# Designing a minibinder for Corynebacterium large ribosomal subunit protein bL17

Target sequence: MPKPKKGPRLGGSASHQKKILSNLAAQLIEHGAIKTTDTKAKLLRPYVEKLITKAKAGTVADRRNVLKDVPNKEIVARLFNELAPKFEGREGGYTRIVKLENRKGDNAPMSQISLILEPTVSTEASRAARAAASKQVEETTEEN

Starting binder sequence: SQDEEDVAEFDRKMRPTVERYERLKAGASPGEAARLNRQRRRLTNAAWEEFIARKRRQAAEQQ

The two are predicted to dock like this:
């Protein structure tokens, strides 16, 4: 019993899927984390991690190839100049996916995909508080 | 496209730098090659930033 062929996992053509992933990758690079459907997050992960690997190598050819995937020179600059150095000591596993509640309107399964590089704003505040507390301890011991 | 033309222009400008680093790496130990790659990467990234900034200025002046 033959089954009809289906398009790519996101529906539509493969070209349409790449455009969706390209836009999602740009958003992820720009913001560091995005919320999307489980399917898009799972497809996005290998797509963006290949871009990160190229950015870590940082050759002119790598930049050209990434620009073909994400045709935004400023996003490419952020990836190569700002984000890639933060991955210097990491070999693979540049993203984290965390399951979220289903979207209320259509009950779509949702996930957050994020880059594993910088802590959140609240985590940075905690780091600053710990650094300040360490400095304060040093100052108070001198007073006694 | 304009993006393709920009990349080709950047590639041409960077060709002497790429060739220089390939020559330096040809006689290098693995540790020295890694250092040279980090140095080249920094130069390429800085050059790209300048290139993008120049293209932005050019577009603004032509508005």
């Amino acid at each position: 019993m033959p089954k009809p062929k289906k398009g790519p996992r996101l529906g539509g053509s493969a070209s349409h899927q790449k455009k969706i992933l390209s836009n999602l990758a740009a958003q992820l690079i720009e913001h560091g984390a995005i919320k999307t459907t489980d399917t898009k997050a799972k497809l996005l992960r290998p797509y963006v991690e290949k871009l990160i690997t190229k950015a870590k190598a940082g050759t002119v050819a790598d930049r050209r190839n990434v620009l073909k995937d994400v045709p935004n020179k400023e996003i490419v600059a952020r990836l190569f100049n700002e984000l890639a150095p933060k991955f210097e000591g990491r070999e693979g596993g540049y993203t984290r996916i965390v399951k979220l509640e289903n979207r209320k309107g259509d009950n779509a399964p949702m996930s957050q995909i994020s880059l594993i590089l910088e802590p959140t704003v609240s985590t940075e505040a905690s780091r600053a508080a710990r650094a300040a507390a360490s400095k304060q301890v040093e100052e108070t011991t001198e007073e006694n | 496209s304009q993006d393709e033309e920009d990349v080709a222009e950047f590639d041409r400008k960077m060709r002497p730098t790429v060739e220089r680093y390939e020559r330096l790496k040809a006689g290098a130990s693995p540790g020295e090659a890694a250092r040279l790659n980090r140095q080249r990467r920094r130069l390429t990234n800085a050059a790209w930033e300048e290139f993008i900034a120049r293209k932005r200025r050019q577009a603004a002046e032509q508005q």

All structures and changes in binding described here are computed, not measured.

## 1. F10->Y and M14->L

Compared with the baseline (the best binder so far), does the mutant with F10->Y and M14->L bind better?

Prediction: No, binding declines. F10 and M14, on the binder's first helix, both rest against target V60. The mutant cannot be placed reliably. An added hydroxyl or a branched leucine may fit this greasy spot less well, but either could be responsible.

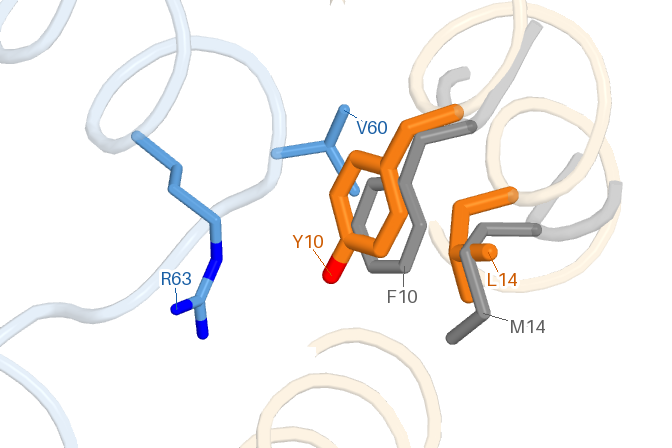
F10->Y and M14->L near target V60 and R63, with old side chains gray, new ones orange and target residues blue. The close-ups each come from a single predicted structure, whose polar contacts are dashed; the discussion ignores those that don't recur across predictions.

## 2. D11->E and E49->D

Is the mutant with D11->E and E49->D better, worse or tied?

Prediction: Better. The longer E11 keeps the contact with target V60 and the salt bridge to R64, and now also lies against R64. On the second helix, D49 keeps a hydrogen bond to target N81 but loses the packing there. Glutamate's reach may help, though the replacements are not separated here. Both enter the baseline.

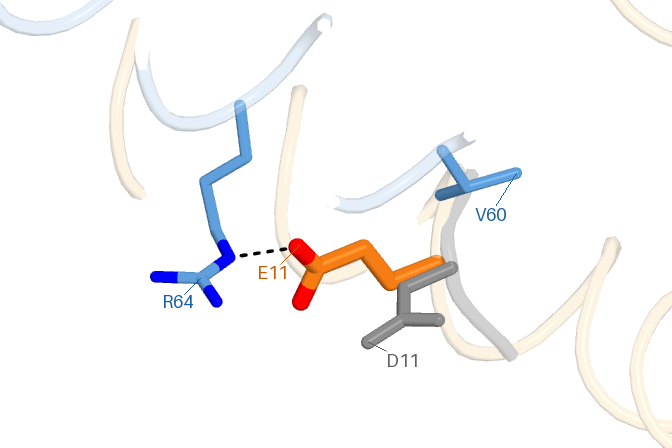
D11->E beside target V60 and R64.

## 3. R56->F

Does the binder bind better with R56->F?

Prediction: No, far worse. Binder R56, late in the second helix, forms a salt bridge with target E74, and the mutant has no dependable placement. Phenylalanine cannot pair with a carboxylate, which probably explains the loss.

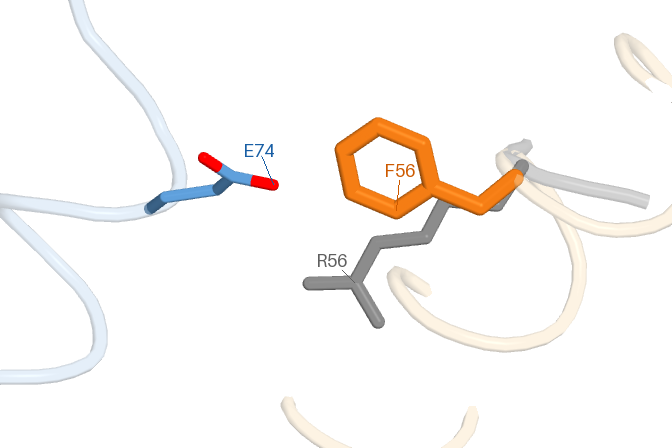
R56->F beside target E74.

## 4. R38->L and N45->G

Would R38->L with N45->G be worth keeping?

Prediction: No, binding declines sharply. Binder R38 only grazes target E88, whereas N45 hydrogen-bonds to target R63, N81 and the backbone of F80. The mutant's position is uncertain. Glycine removes a polar side chain and tends to destabilize helices, making it the likelier, though unproven, cause.

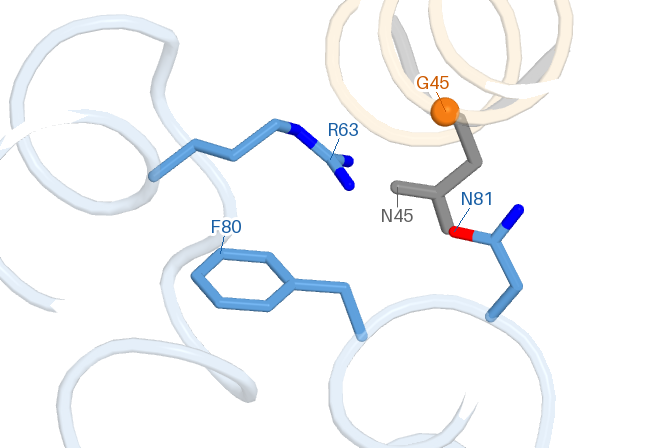
N45->G near target R63, F80 and N81, with the mutant laid onto the baseline's pose.

## 5. E11->F and D49->E

True or false: E11->F with D49->E would cost the binder some binding.

Prediction: True, much is lost. No trustworthy complex emerges. Phenylalanine puts a bulky ring where E11 pairs with target R64. It is the stronger suspect, since D49->E merely restores the starting residue facing target N81.

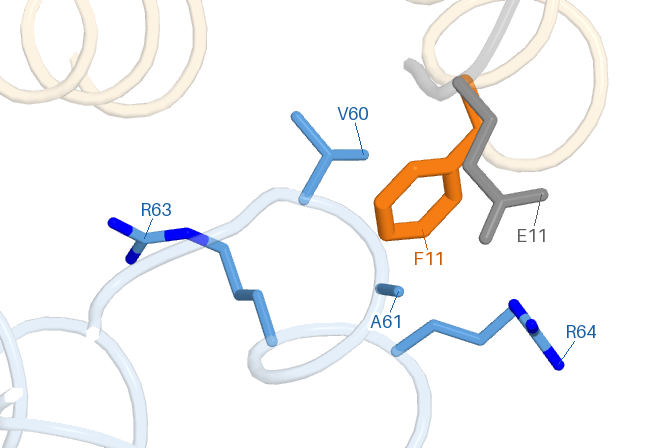
E11->F near target V60, A61, R63 and R64, overlaid on the baseline's pose.

## 6. R41->K

How does R41->K change binding?

Prediction: It boosts binding. In the baseline, binder R41 lies against target G58 and pairs with E88. K41 instead hydrogen-bonds to the backbone of target K56 and rests against A57. Lysine's compact charged tip may suit this helix end, although the starting design's arginine makes that hydrogen bond too. K41 joins the baseline.

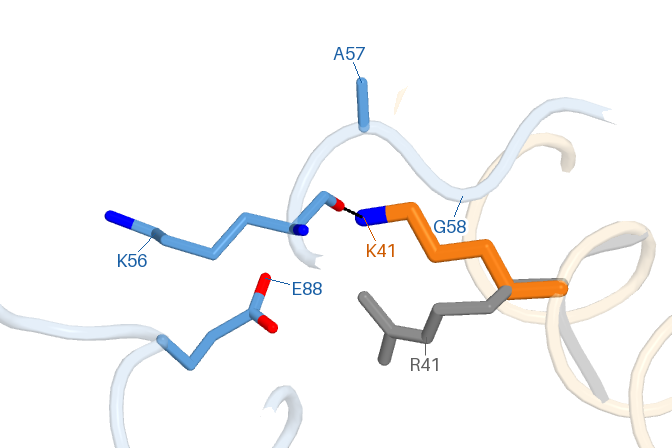
R41->K near target K56, A57, G58 and E88, with the old binder laid onto the new pose.

## 7. T44->Y

Does the T44->Y mutant improve on the baseline's binding?

Prediction: No, binding declines steeply. Binder T44, on the second helix, only brushes target G58, V60 and R63. With tyrosine, the binding arrangement is unresolved. Perhaps the gap is too small for a ring.

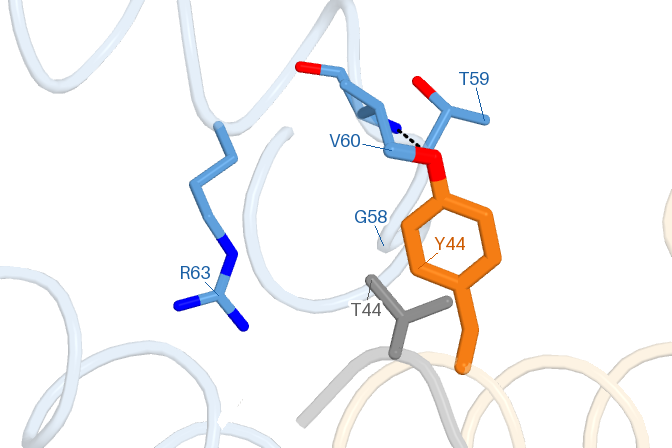
T44->Y near target G58, T59, V60 and R63.

## 8. V7->M

How would you tag V7->M: better, worse or tie?

Prediction: Better, by a wide margin. V7, on the binder's first helix, touches target R64 and L67. Methionine keeps both and also reaches R63. Its long, flexible side chain plausibly fills space along the arginines' hydrocarbon stems, and it also favors helices more than valine does. M7 is carried forward.

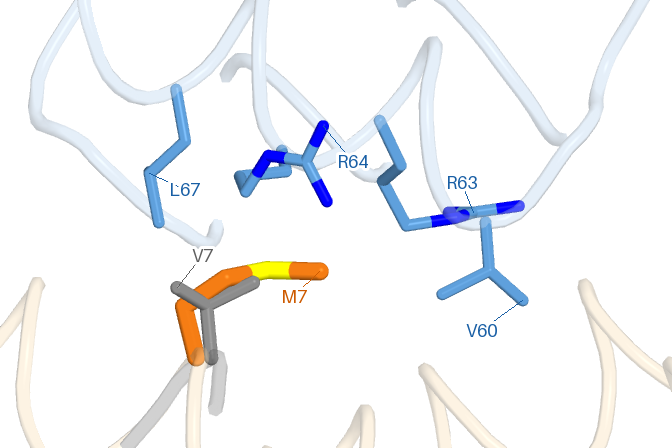
V7->M near target V60, R63, R64 and L67.

## 9. K41->E

Is binding better with K41->E?

Prediction: No, far worse. In the current baseline, K41 forms a salt bridge with target E88 alongside its K56 and A57 contacts. E41 only skims target K56, A57 and G58. Glutamate cannot donate the backbone hydrogen bond and probably repels E88.

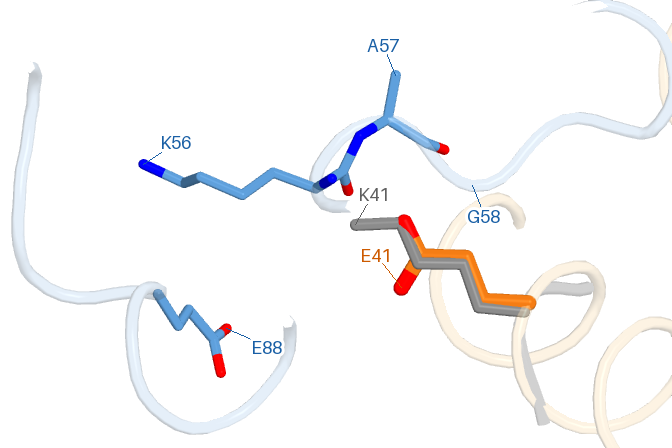
K41->E near target K56, A57, G58 and E88.

## 10. R40->K

If R40->K were adopted, would it be worth keeping?

Prediction: No, binding declines with it. Binder R40 hydrogen-bonds to the backbone of target A57 and G58, while lysine makes only glancing contact with T59. Neighboring K41 also shifts from target A57 to G58. The charge is unchanged, so arginine's reach and broad hydrogen-bonding head probably matter.

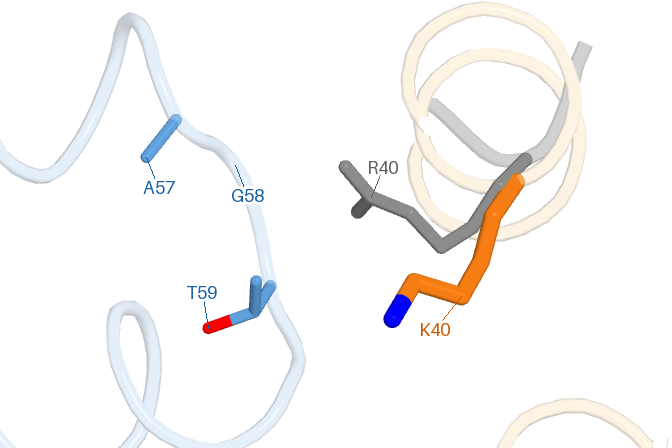
R40->K near target A57, G58 and T59.

## 11. D3->S

True or false: D3->S would weaken binding.

Prediction: False; binding is retained at about the same level. Serine gives up D3's salt bridge to target K73 and just brushes L67, while binder K41 loses contact with target A57. Binder D6 also pairs with K73, which may make D3 dispensable. The baseline stands.

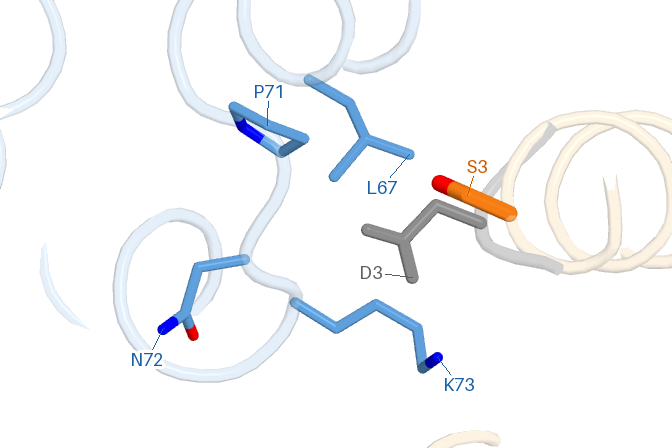
D3->S near target L67, P71, N72 and K73.

## 12. E11->T and I52->L

What do E11->T and I52->L together do to binding?

Prediction: They leave it about as is. T11 still touches target V60 but loses both packing and charge pairing with R64. L52, on the second helix, keeps isoleucine's contact with target K73 and adds E74. A loss and a gain may cancel, or both may be minor. Neither replacement is kept.

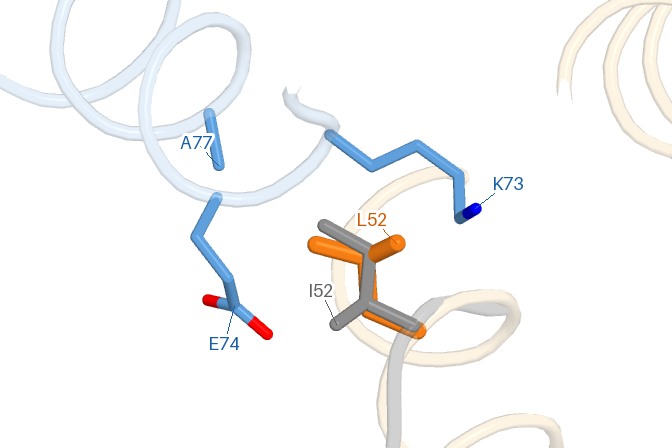
I52->L near target K73, E74 and A77.

## 13. D49->E

Against the baseline, does D49->E improve binding?

Prediction: No, binding is on a par. Either acid hydrogen-bonds to target N81, and binder K41's loss of contact with target A57 again seems harmless. The baseline keeps D49. This tie suggests that position 11 drives the outcomes of mutants 2 and 5.

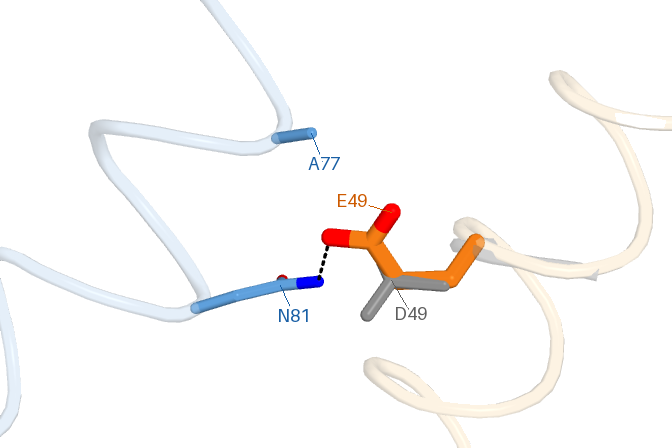
D49->E beside target A77 and N81.

## 14. D49->T

Is D49->T better, worse or a tie?

Prediction: A tie. Threonine also hydrogen-bonds to target N81, while binder K41 again slips off target A57. A polar partner for N81 appears sufficient, charged or not. D49 stays.

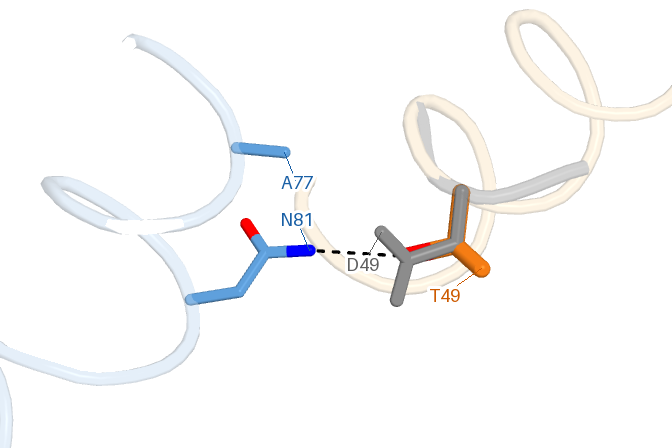
D49->T beside target A77 and N81.

## 15. F10->I and R56->K

Does the binder do better with F10->I and R56->K?

Prediction: No, far worse. In the baseline, F10 covers target V60 and R56 pairs with target E74. The mutant cannot be positioned with any certainty. Isoleucine lacks the ring's broad face, and lysine is shorter than arginine, so either or both could be responsible.

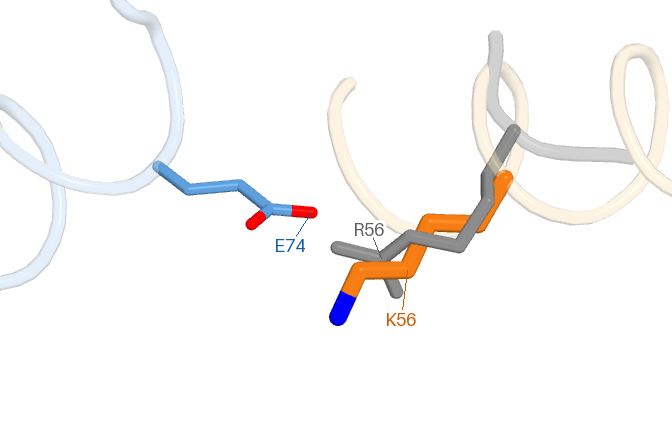
R56->K beside target E74.

## 16. K41->L and T44->I

Are K41->L and T44->I worth adopting together?

Prediction: No, binding falls sharply. L41 rests against target G58 but loses lysine's contacts with K56, A57 and E88. I44 makes firmer contact with target V60 than threonine does. That added packing seems unable to offset the lost polar interactions, though neither replacement is tested alone.

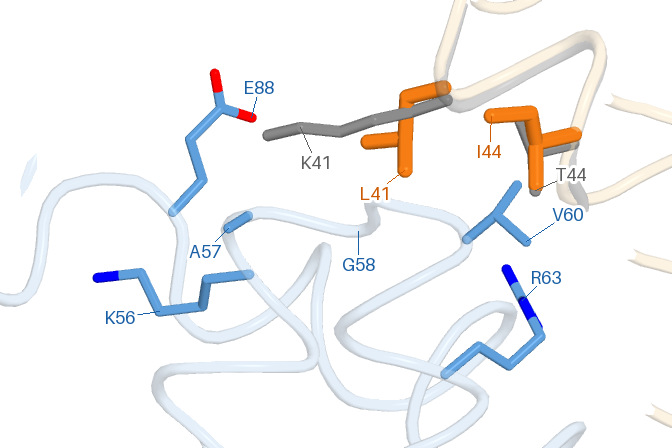
K41->L and T44->I near target K56, A57, G58, V60, R63 and E88.

## 17. R40->W and W48->D

True or false: R40->W with W48->D would cost binding.

Prediction: True, a great deal is lost. No reliable bound arrangement is found. Binder W48 nestles among target R63, K73, V76 and A77 and hydrogen-bonds to the K73 backbone. Small, charged aspartate would leave that space unfilled. Tryptophan at 40 is also unlikely to reproduce arginine's bonds to target A57 and G58, so both may contribute.

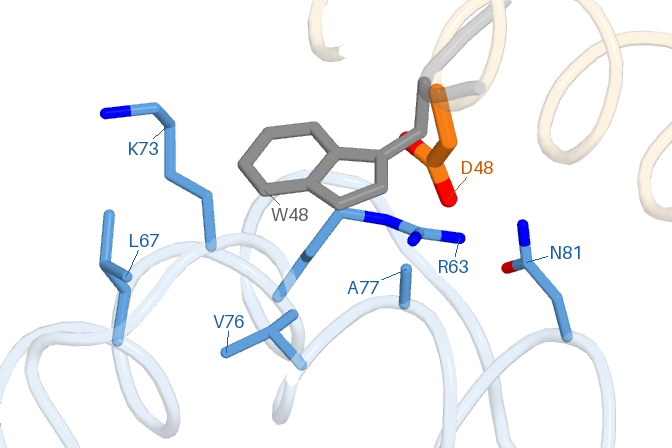
W48->D near target R63, L67, K73, V76, A77 and N81, overlaid on the baseline's pose.

## 18. E11->K

How does E11->K affect binding?

Prediction: It erodes binding severely. Binder E11 lies against target V60 and R64 and forms a salt bridge with the latter. The lysine mutant's placement is unreliable. Since neutral threonine is tolerated alongside I52->L, repulsion from R64 probably adds to the cost of losing the bridge.

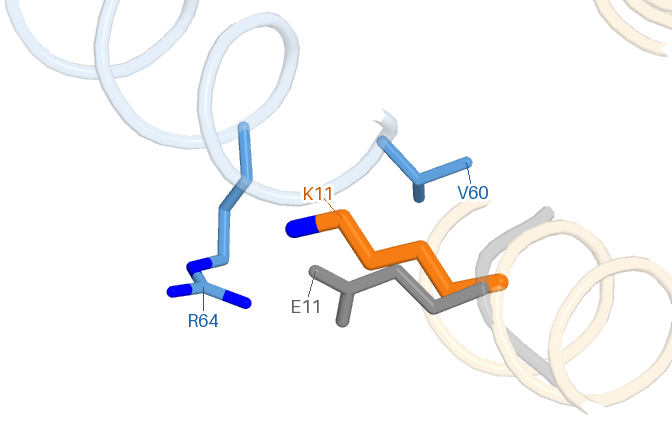
E11->K near target V60 and R64, overlaid on the baseline's pose.

## What this target wants

The best design carries V7->M, D11->E, R41->K and E49->D. It has a confidently modelled interface and is predicted to bind far better than the starting design.

Final binder sequence: SQDEEDMAEFERKMRPTVERYERLKAGASPGEAARLNRQRKRLTNAAWDEFIARKRRQAAEQQ

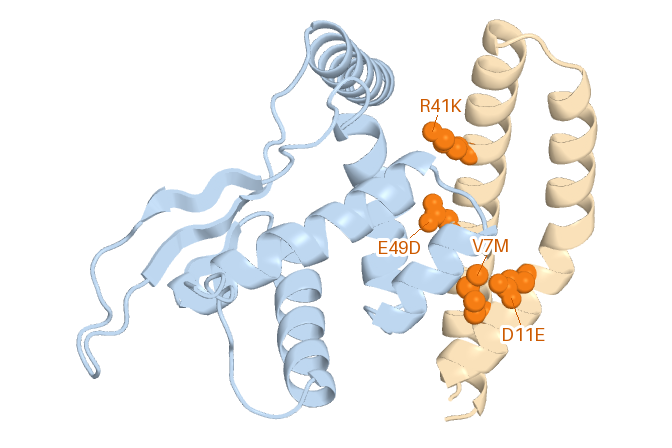
The final complex, with the target pale blue, the binder pale orange and side chains that differ from the start as orange spheres.

On the binder's first helix, the predictions favor a long, flexible hydrophobic side chain at 7, where methionine meets target R63, R64 and L67. They also favor glutamate at 11, facing R64. F10 and M14 cover target V60 and seem best retained, though they are changed only in paired replacements.

On the second helix, they favor arginine at 40 for the backbone of target A57 and G58, lysine at 41 for the K56 backbone and E88, and arginine at 56 for E74. Binder N45 supplies hydrogen bonds and W48 broad packing, although the evidence for both again comes from pairs. Binder position 3 tolerates serine, 49 accepts any of the polar residues tried, and 52 may accept leucine.

The predictions argue against lysine, and probably phenylalanine, at binder position 11, against an acid or probably leucine at 41, and against a large ring at 44 or 56. Even similar residues are not interchangeable: swapping arginine for lysine improves predicted binding at 41 but weakens it at 40.